Scientist: The target is a type II toxin-antitoxin system RelE/ParE family toxin from Bacteroidota: MKVSFERIFEKDAKKLPTEIQQKLKNLISTVQWADSLSKINASKMEAAKNAYRIRIGHYRVGFYLIKDEIIFSRVLNRKEMYRYFPKK

The starting nanobody, numbered sequentially along its chain, is: QVQLQESGGGLVQAGGSLRLSCAASGNLDDFIAAGWYRQAPGKEREFVASILWNGNTNYADSVKGRFTISRDNAKNTVYLQMNSLKPEDTAVYYCAVSRGFHLRKVSDADYWGQGTQVTVSS

Computed backbone of the complex, before any changes:
């Protein structure tokens, strides 16, 4: 699958501990080579179209699937993820 | 906390080729993006090419098809193969790295190399 990143995702990712940044890089590579979302441990978010999240420890990675593209939007702790993702 | 050292610049005739290298003193795996920029006299520094840790590349329109960026994590090095060089490619070339997923705007770069001069004579 094609992957891209929102600028806000970049800001979120820079704040992460180094260990979590490495896990995030591995996750993105796994998503990139996955044939479908069913092969990755992603949860669909009920209140939004095409919005998903994946857990990394205490953090959550929020992304959109639009056509055949995964757009990484946020990486935040669980509490902040519920507040700020998906977009209004 | 990382030092970047470019090499491979020089004087070359139009139509010629050069290969630039950027050796990192720290671990290149600590950075998501690596890339090349250039600055001609009297002009602003401009994006040339970038490569992400996952192999995704991006090129300025002016160099597409002529330049190829690559990285060798084992050697902790980023390369720029420059073919079919034109006088317009004359500039100081800078290596850059970022912890972010974008490396296109000058402000995207976290660390810069010292630069290597490339001069293309007609």
């Amino acid at each position: 699958m094609k992957v891209s990143f929102e600028r806000i995702f970049e800001k979120d990712a820079k704040k992460l501990p180094t260990e979590i940044q490495q896990k995030l890089k591995n996750l993105i590579s796994t998503v990139q080579w996955a044939d479908s979302l069913s092969k990755i441990n992603a949860s669909k978010m009920e209140a939004a179209k095409n919005a998903y999240r994946i857990r990394i420890g205490h953090y959550r990675v929020g992304f959109y699937l639009i056509k055949d593209e995964i757009i990484f939007s946020r990486v935040l702790n669980r509490k902040e993820m519920y507040r700020y993702f998906p977009k209004k | 906390q990382v030092q970047l050292q470019e090499s491979g610049g020089g004087l070359v005739q139009a139509g010629g080729s050069l290969r630039l290298s950027c050796a990192a003193s720290g671990n290149l795996d600590d950075f998501i993006a690596a890339g090349w920029y250039r600055q001609a006299p009297g002009k602003e520094r401009e994006f040339v090419a970038s490569i992400l840790w996952n192999g995704n590349t991006n090129y300025a329109d002016s160099v597409k098809g002529r330049f190829t960026i690559s990285r060798d994590n084992a050697k902790n090095t980023v390369y720029l193969q420059m073919n079919s060089l034109k006088p317009e490619d004359t500039a100081v070339y800078y290596c850059a790295v970022s912890r972010g997923f974008h490396l296109r705007k000058v402000s995207d770069a976290d660390y810069w190399g010292q630069g290597t001069q490339v001069t293309v004579s007609s």

Colleague: All structures and binding effects here are computed rather than measured, and may be mistaken.

Scientist: Would you keep a nanobody with tryptophan in place of Phe31 and aspartate in place of Asn58?

Colleague: Keep it; predicted binding improves, making this the best design so far. Neither new residue touches the target steadily, so their contacts don't explain the gain. Elsewhere, the binder's His102 adds a backbone hydrogen bond to the target's Glu10.

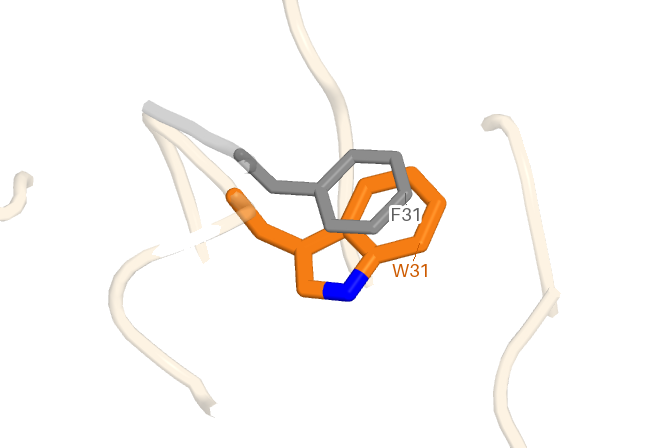
Tryptophan in place of Phe31, with no target residue near enough to draw; close-ups show old side chains gray, new ones orange and target residues blue. Dashes in these pictures mark polar contacts in a single prediction; the text counts only contacts that most of the models share.

Scientist: Does tyrosine in place of Leu52 make a stronger binder than the best design so far?

Colleague: No, it is predicted to be far weaker. Leucine rests against the target's Phe5, while tyrosine yields no reliable model of the complex. The ring may be too bulky there.

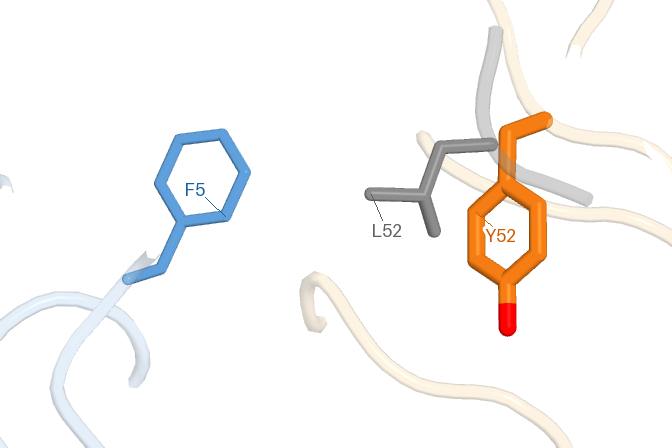
Tyrosine in place of Leu52, beside the target's Phe5.

Scientist: Assess whether methionine in place of Gly100, with serine in place of Asp108, damages binding.

Colleague: It does; modelled binding suffers. Methionine adds contact with the target's Glu10 and Lys14, but serine gives up the salt bridge to its Arg7. The binder's Trp53 also leaves the target's Phe5. Those losses may outweigh the new packing.

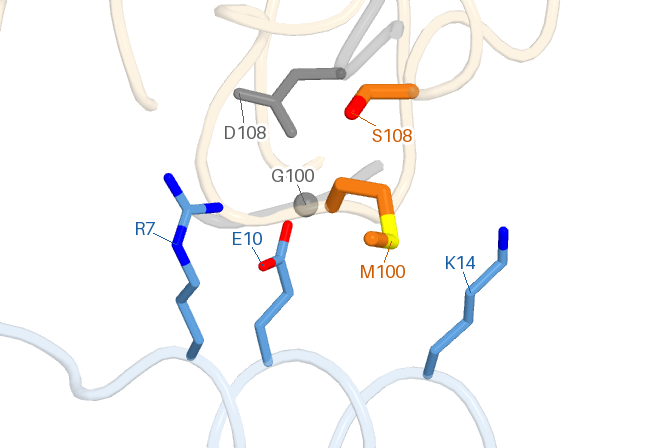
Methionine in place of Gly100 and serine in place of Asp108, with the target's Arg7, Glu10 and Lys14.

Scientist: True or false: aspartate in place of Asn54, with lysine in place of Arg104, costs binding.

Colleague: True, a large loss is predicted, with no dependable placement on the target. Asn54 hydrogen-bonds to the target's Gln32, whereas Arg104 only grazes its Arg7. Losing the amide could matter, but the substitutions can't be separated.

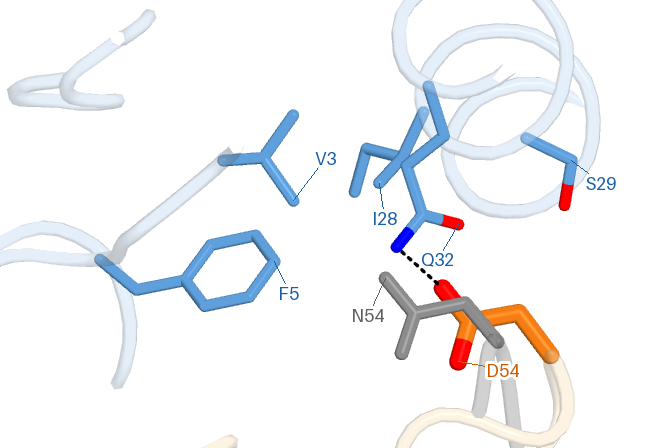
Aspartate in place of Asn54, near the target's Ser29 and Gln32.

Scientist: Keep or drop arginine in place of Asp29, with valine in place of Asn54?

Colleague: Drop them; computed binding falls sharply. Arginine preserves the backbone hydrogen bond to the target's Lys25. Valine reaches the target's Gln32, but its side chain cannot hydrogen-bond as asparagine's does. The binder's His102 also loses its backbone bond to the target's Glu10.

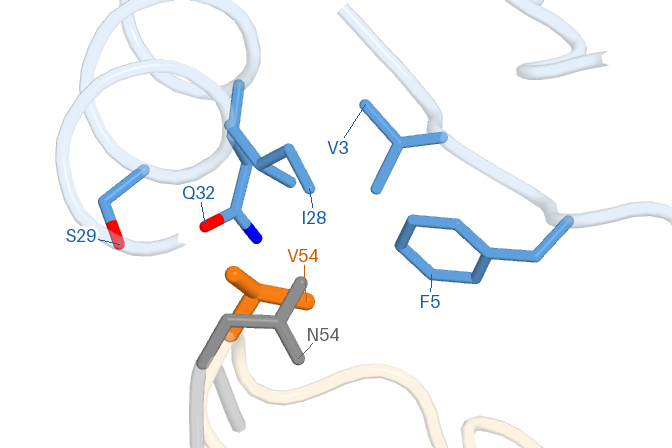
Valine in place of Asn54, near the target's Val3, Phe5 and Gln32.

Scientist: Is the binder stronger with aspartate in place of Ile32?

Colleague: No, much weaker in the prediction. Both residues merely brush the target's Lys25, but the backbone bonds from the binder's Asp29 to that lysine and His102 to the target's Glu10 disappear. Perhaps the hydrophobic isoleucine supports the loops.

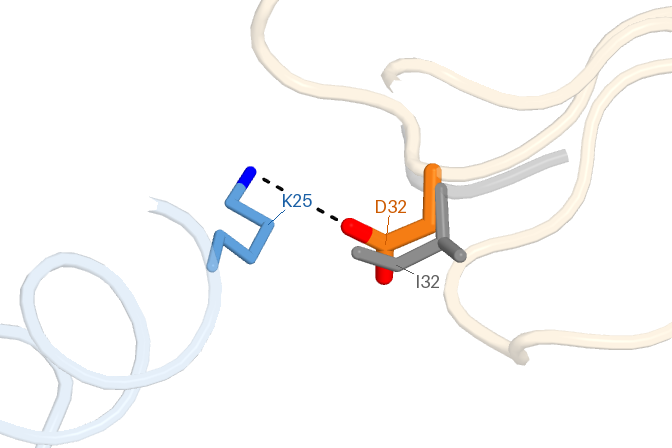
Aspartate in place of Ile32, beside the target's Lys25.

Scientist: Assess whether glutamate in place of Asn56, with tyrosine in place of His102, harms binding.

Colleague: It does, severely, by prediction, and no convincing complex emerges. Asn56 hydrogen-bonds to the backbone of the target's Val3, and His102 to its Phe5 backbone and Glu10. Either substitution could be responsible.

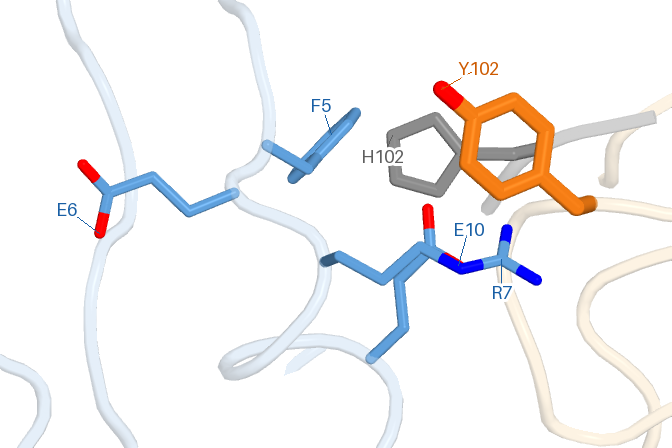
Tyrosine in place of His102, with the target's Phe5, Glu6, Arg7 and Glu10.

Scientist: True or false: glutamine in place of Leu52, with glutamate in place of Arg104, sacrifices binding.

Colleague: True; expected binding drops steeply, and the binder's position becomes uncertain. A polar amide may suit the target's Phe5 less than leucine does, though the charge reversal at 104 could also contribute.

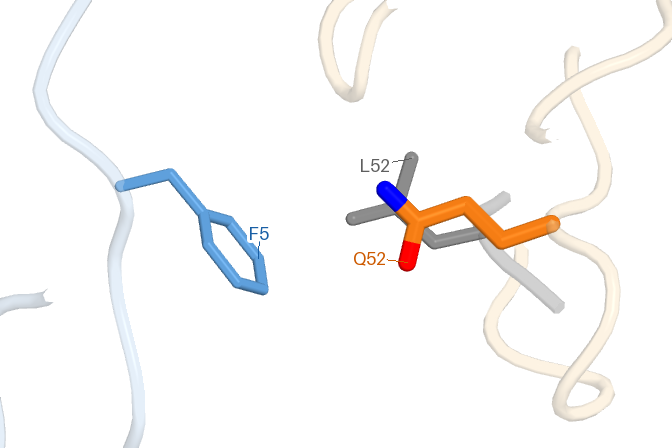
Glutamine in place of Leu52, beside the target's Phe5.

Scientist: Would you keep tyrosine in place of Asn56?

Colleague: Either way; predicted binding hardly shifts, so asparagine stays. Tyrosine retains the hydrogen bond to the target's Val3 backbone and adds packing against that valine and Gln32, without evident benefit.

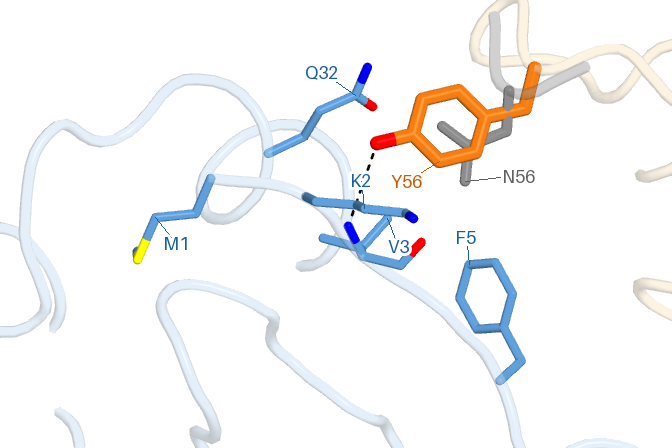
Tyrosine in place of Asn56, near the target's Val3, Phe5 and Gln32.

Scientist: Does asparagine in place of Gly100, with phenylalanine in place of His102, beat the best design so far?

Colleague: Yes, it is modelled as stronger, and both carry forward. Asparagine hydrogen-bonds to the target's Lys14, which glycine scarcely reaches. Phenylalanine gives up histidine's side-chain hydrogen bonds but lies across the target's Phe5, Glu6, Arg7 and Glu10. The binder's Trp53 gains a bond to the target's Lys25 backbone, while Asp108 loses its salt bridge. The credit belongs to the pair.

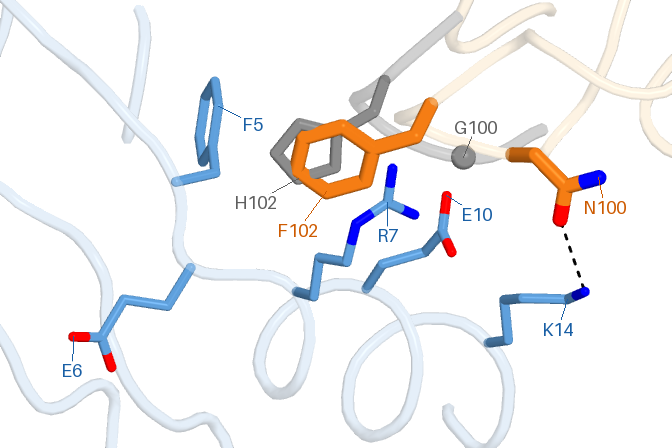
Asparagine in place of Gly100 and phenylalanine in place of His102, with the target's Phe5, Arg7, Glu10 and Lys14.

Scientist: Assess whether glutamate in place of Asp108 damages binding.

Colleague: It doesn't; predicted binding improves, giving a new best design so far. Aspartate no longer has a steady partner, and glutamate restores the salt bridge to the target's Arg7, probably through its longer reach.

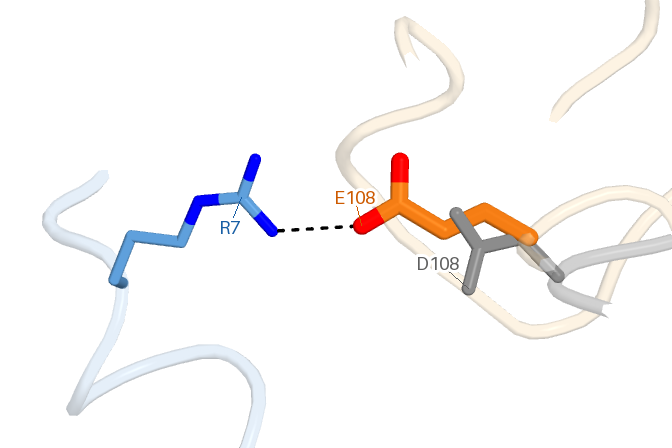
Glutamate in place of Asp108, with the target's Arg7.

Scientist: True or false: glutamine in place of Trp53, with aspartate in place of Asn100, costs binding.

Colleague: True, heavily so in the prediction, which finds no trustworthy arrangement. Trp53 covers the target's Phe5, Lys25 and Ile28 and hydrogen-bonds to its Ser29. Glutamine probably cannot fill that space, though Asn100's bond to the target's Lys14 is also at stake.

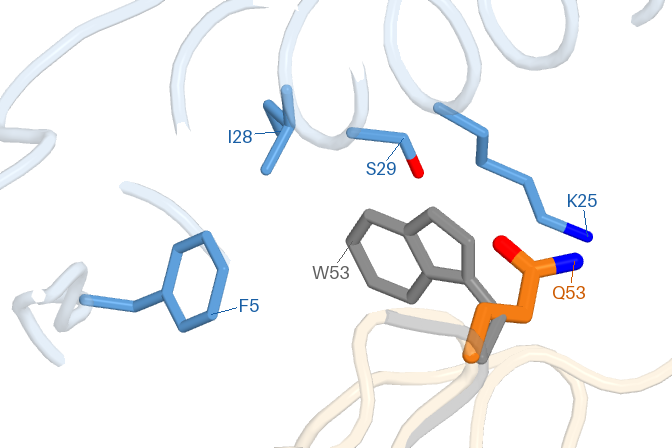
Glutamine in place of Trp53, laid onto the earlier design's pose, with the target's Phe5, Lys25, Ile28 and Ser29.

Scientist: Keep or drop histidine in place of Asn56?

Colleague: Drop it; modelled binding suffers greatly, with no credible complex. Asparagine's bond to the target's Val3 backbone may need a geometry histidine can't supply. Size alone is an unlikely cause, since tyrosine fits in an earlier step.

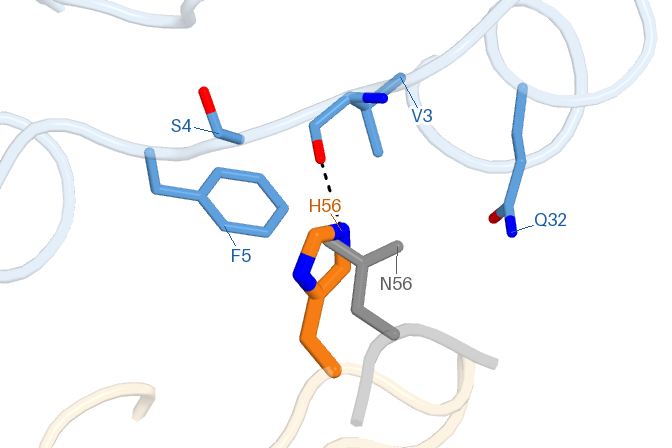
Histidine in place of Asn56, near the target's Val3, Ser4, Phe5 and Gln32.

Scientist: Is the binder stronger with phenylalanine in place of Leu52 and glutamate in place of Arg99?

Colleague: No, it is expected to be far weaker, and its placement is unresolved. Arg99 only skims the target's Lys14, while Leu52 meets its Phe5. Another ring at 52 may crowd the interface, but the charge reversal could matter too.

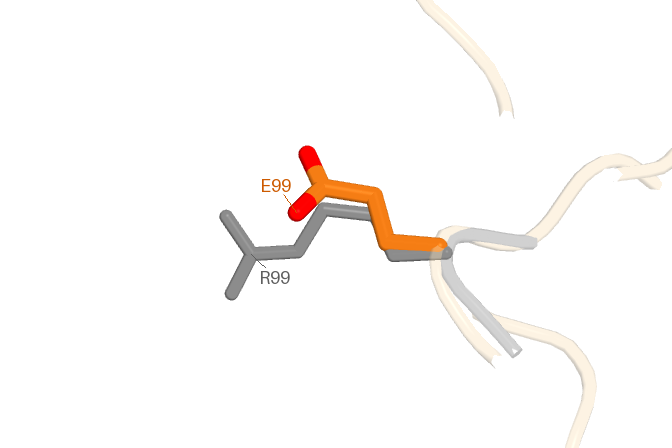
Glutamate in place of Arg99, laid onto the earlier design's pose, with no target residue near enough to draw.

Scientist: Assess whether glycine in place of Asn100, with histidine in place of Phe102, harms binding.

Colleague: It does; restoring these starting residues brings a large predicted loss. Histidine regains its hydrogen bonds but covers less surface, and glycine cannot hold the target's Lys14. The binder's Trp31 and Trp53 also lose backbone-mediated bonds with the target's Lys25.

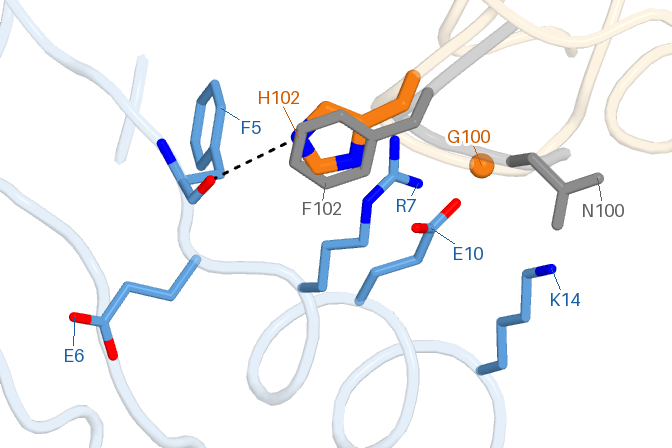
Glycine in place of Asn100 and histidine in place of Phe102, with the target's Phe5, Arg7, Glu10 and Lys14.

Scientist: True or false: serine in place of Asp29, with glycine in place of Phe102, forfeits binding.

Colleague: True, and the computed loss is large. Serine keeps the backbone bond to the target's Lys25, but glycine removes the ring's packing. The binder shifts, and its Trp53 leaves the target's Phe5, suggesting the ring helps anchor it.

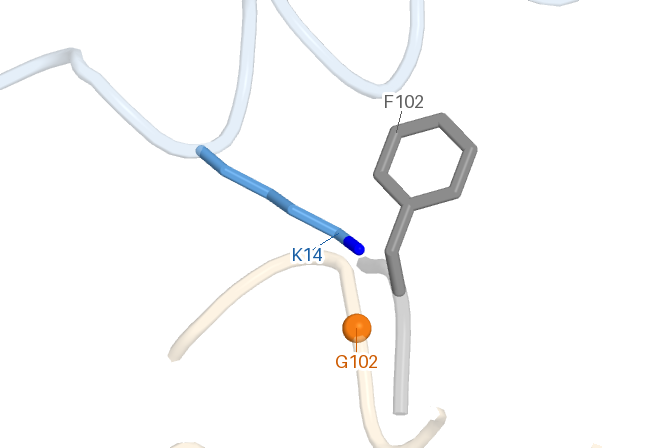
Glycine in place of Phe102, with the old binder laid onto the new pose, near the target's Lys14.

Scientist: Would you keep tryptophan in place of Asn100?

Colleague: Drop it; predicted binding is much worse. Tryptophan touches the target's Glu10, Ala13, Lys14 and Gln21, but loses the hydrogen bond to that lysine. The binder's Trp31 and Trp53 also lose their bonds to the target's Lys25. Extra bulk apparently can't replace well-placed polar contacts.

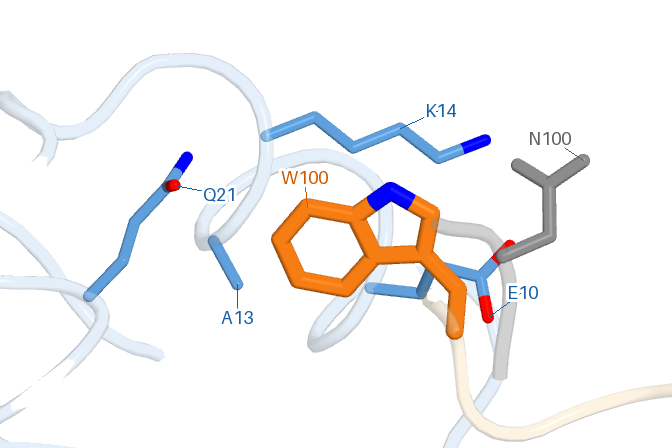
Tryptophan in place of Asn100, with the target's Glu10, Ala13, Lys14 and Gln21.

Scientist: Does valine in place of Asn54, with glutamate in place of Asn100, give a stronger binder?

Colleague: No, a far weaker one as modelled. Valine trades hydrogen bonds with the target's Gln32 for packing. Glutamate, despite its complementary charge, forms no salt bridge with the target's Lys14 and only grazes its Thr18 and Gln21.

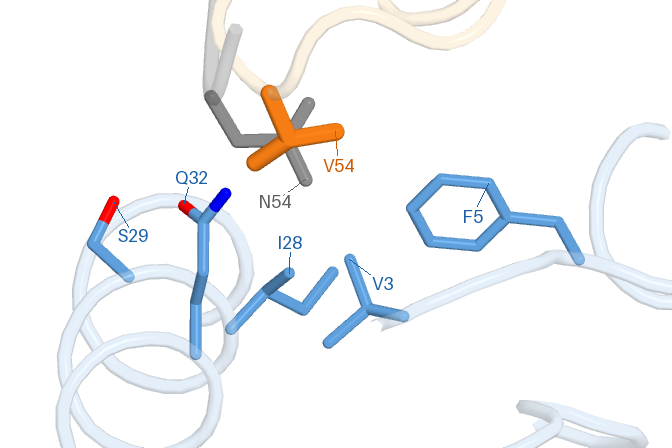
Valine in place of Asn54, with the target's Val3, Phe5 and Gln32.

Scientist: Assess whether phenylalanine in place of Trp53, with leucine in place of Phe102, damages binding.

Colleague: It does, badly, according to the prediction. Phenylalanine still meets the target's Lys25 and Ile28, but misses its Phe5 and lacks tryptophan's hydrogen-bond donor. Leucine hardly reaches the target's Arg7 and Glu10. Hydrophobicity alone seems insufficient.

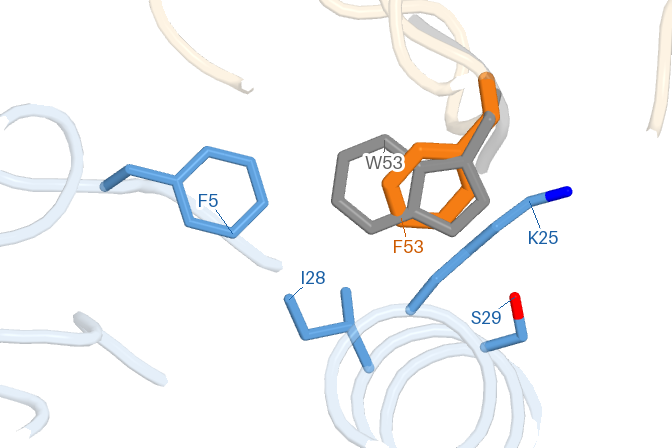
Phenylalanine in place of Trp53, with the target's Phe5, Lys25, Ile28 and Ser29.

Scientist: Which design comes out best overall?

Colleague: The one carrying Trp31, Asp58, Asn100, Phe102 and Glu108. It is predicted to bind far better than the start, with moderate confidence in the interface: QVQLQESGGGLVQAGGSLRLSCAASGNLDDWIAAGWYRQAPGKEREFVASILWNGNTDYADSVKGRFTISRDNAKNTVYLQMNSLKPEDTAVYYCAVSRNFFLRKVSEADYWGQGTQVTVSS

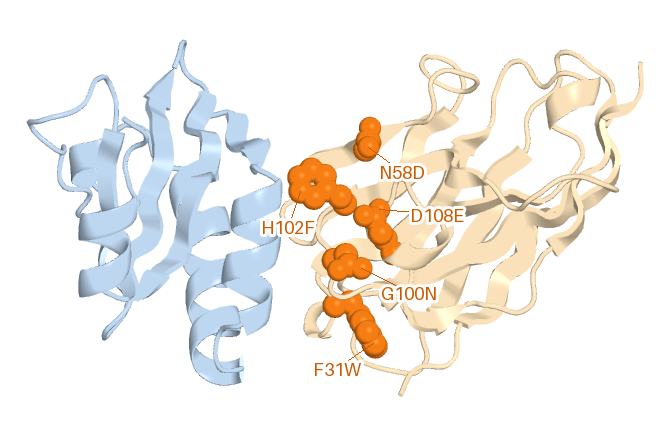
The final complex, with the target pale blue, the binder pale orange and side chains differing from the start as orange spheres.

Scientist: What does this target want from a binder?

Colleague: The predictions favor hydrophobic cover around the target's Phe5, supplied by the binder's Leu52, Trp53, Phe102 and the never-varied Phe101. Around that core they favor precise polar partners: Asn54 for the target's Gln32, Asn100 for its Lys14, Glu108 for its Arg7, and asparagine or tyrosine at 56 for its Val3 backbone. The binder's Asp29 and Trp31 hold the target's Lys25 through backbone bonds, with Ile32 alongside.

They disfavor tyrosine at 52, aspartate at 32, histidine at 56 and tryptophan at 100. Shrinking the rings at 53 or 102, replacing Asn54 and putting an acid at 100 also look unfavorable, though that evidence comes only from paired substitutions.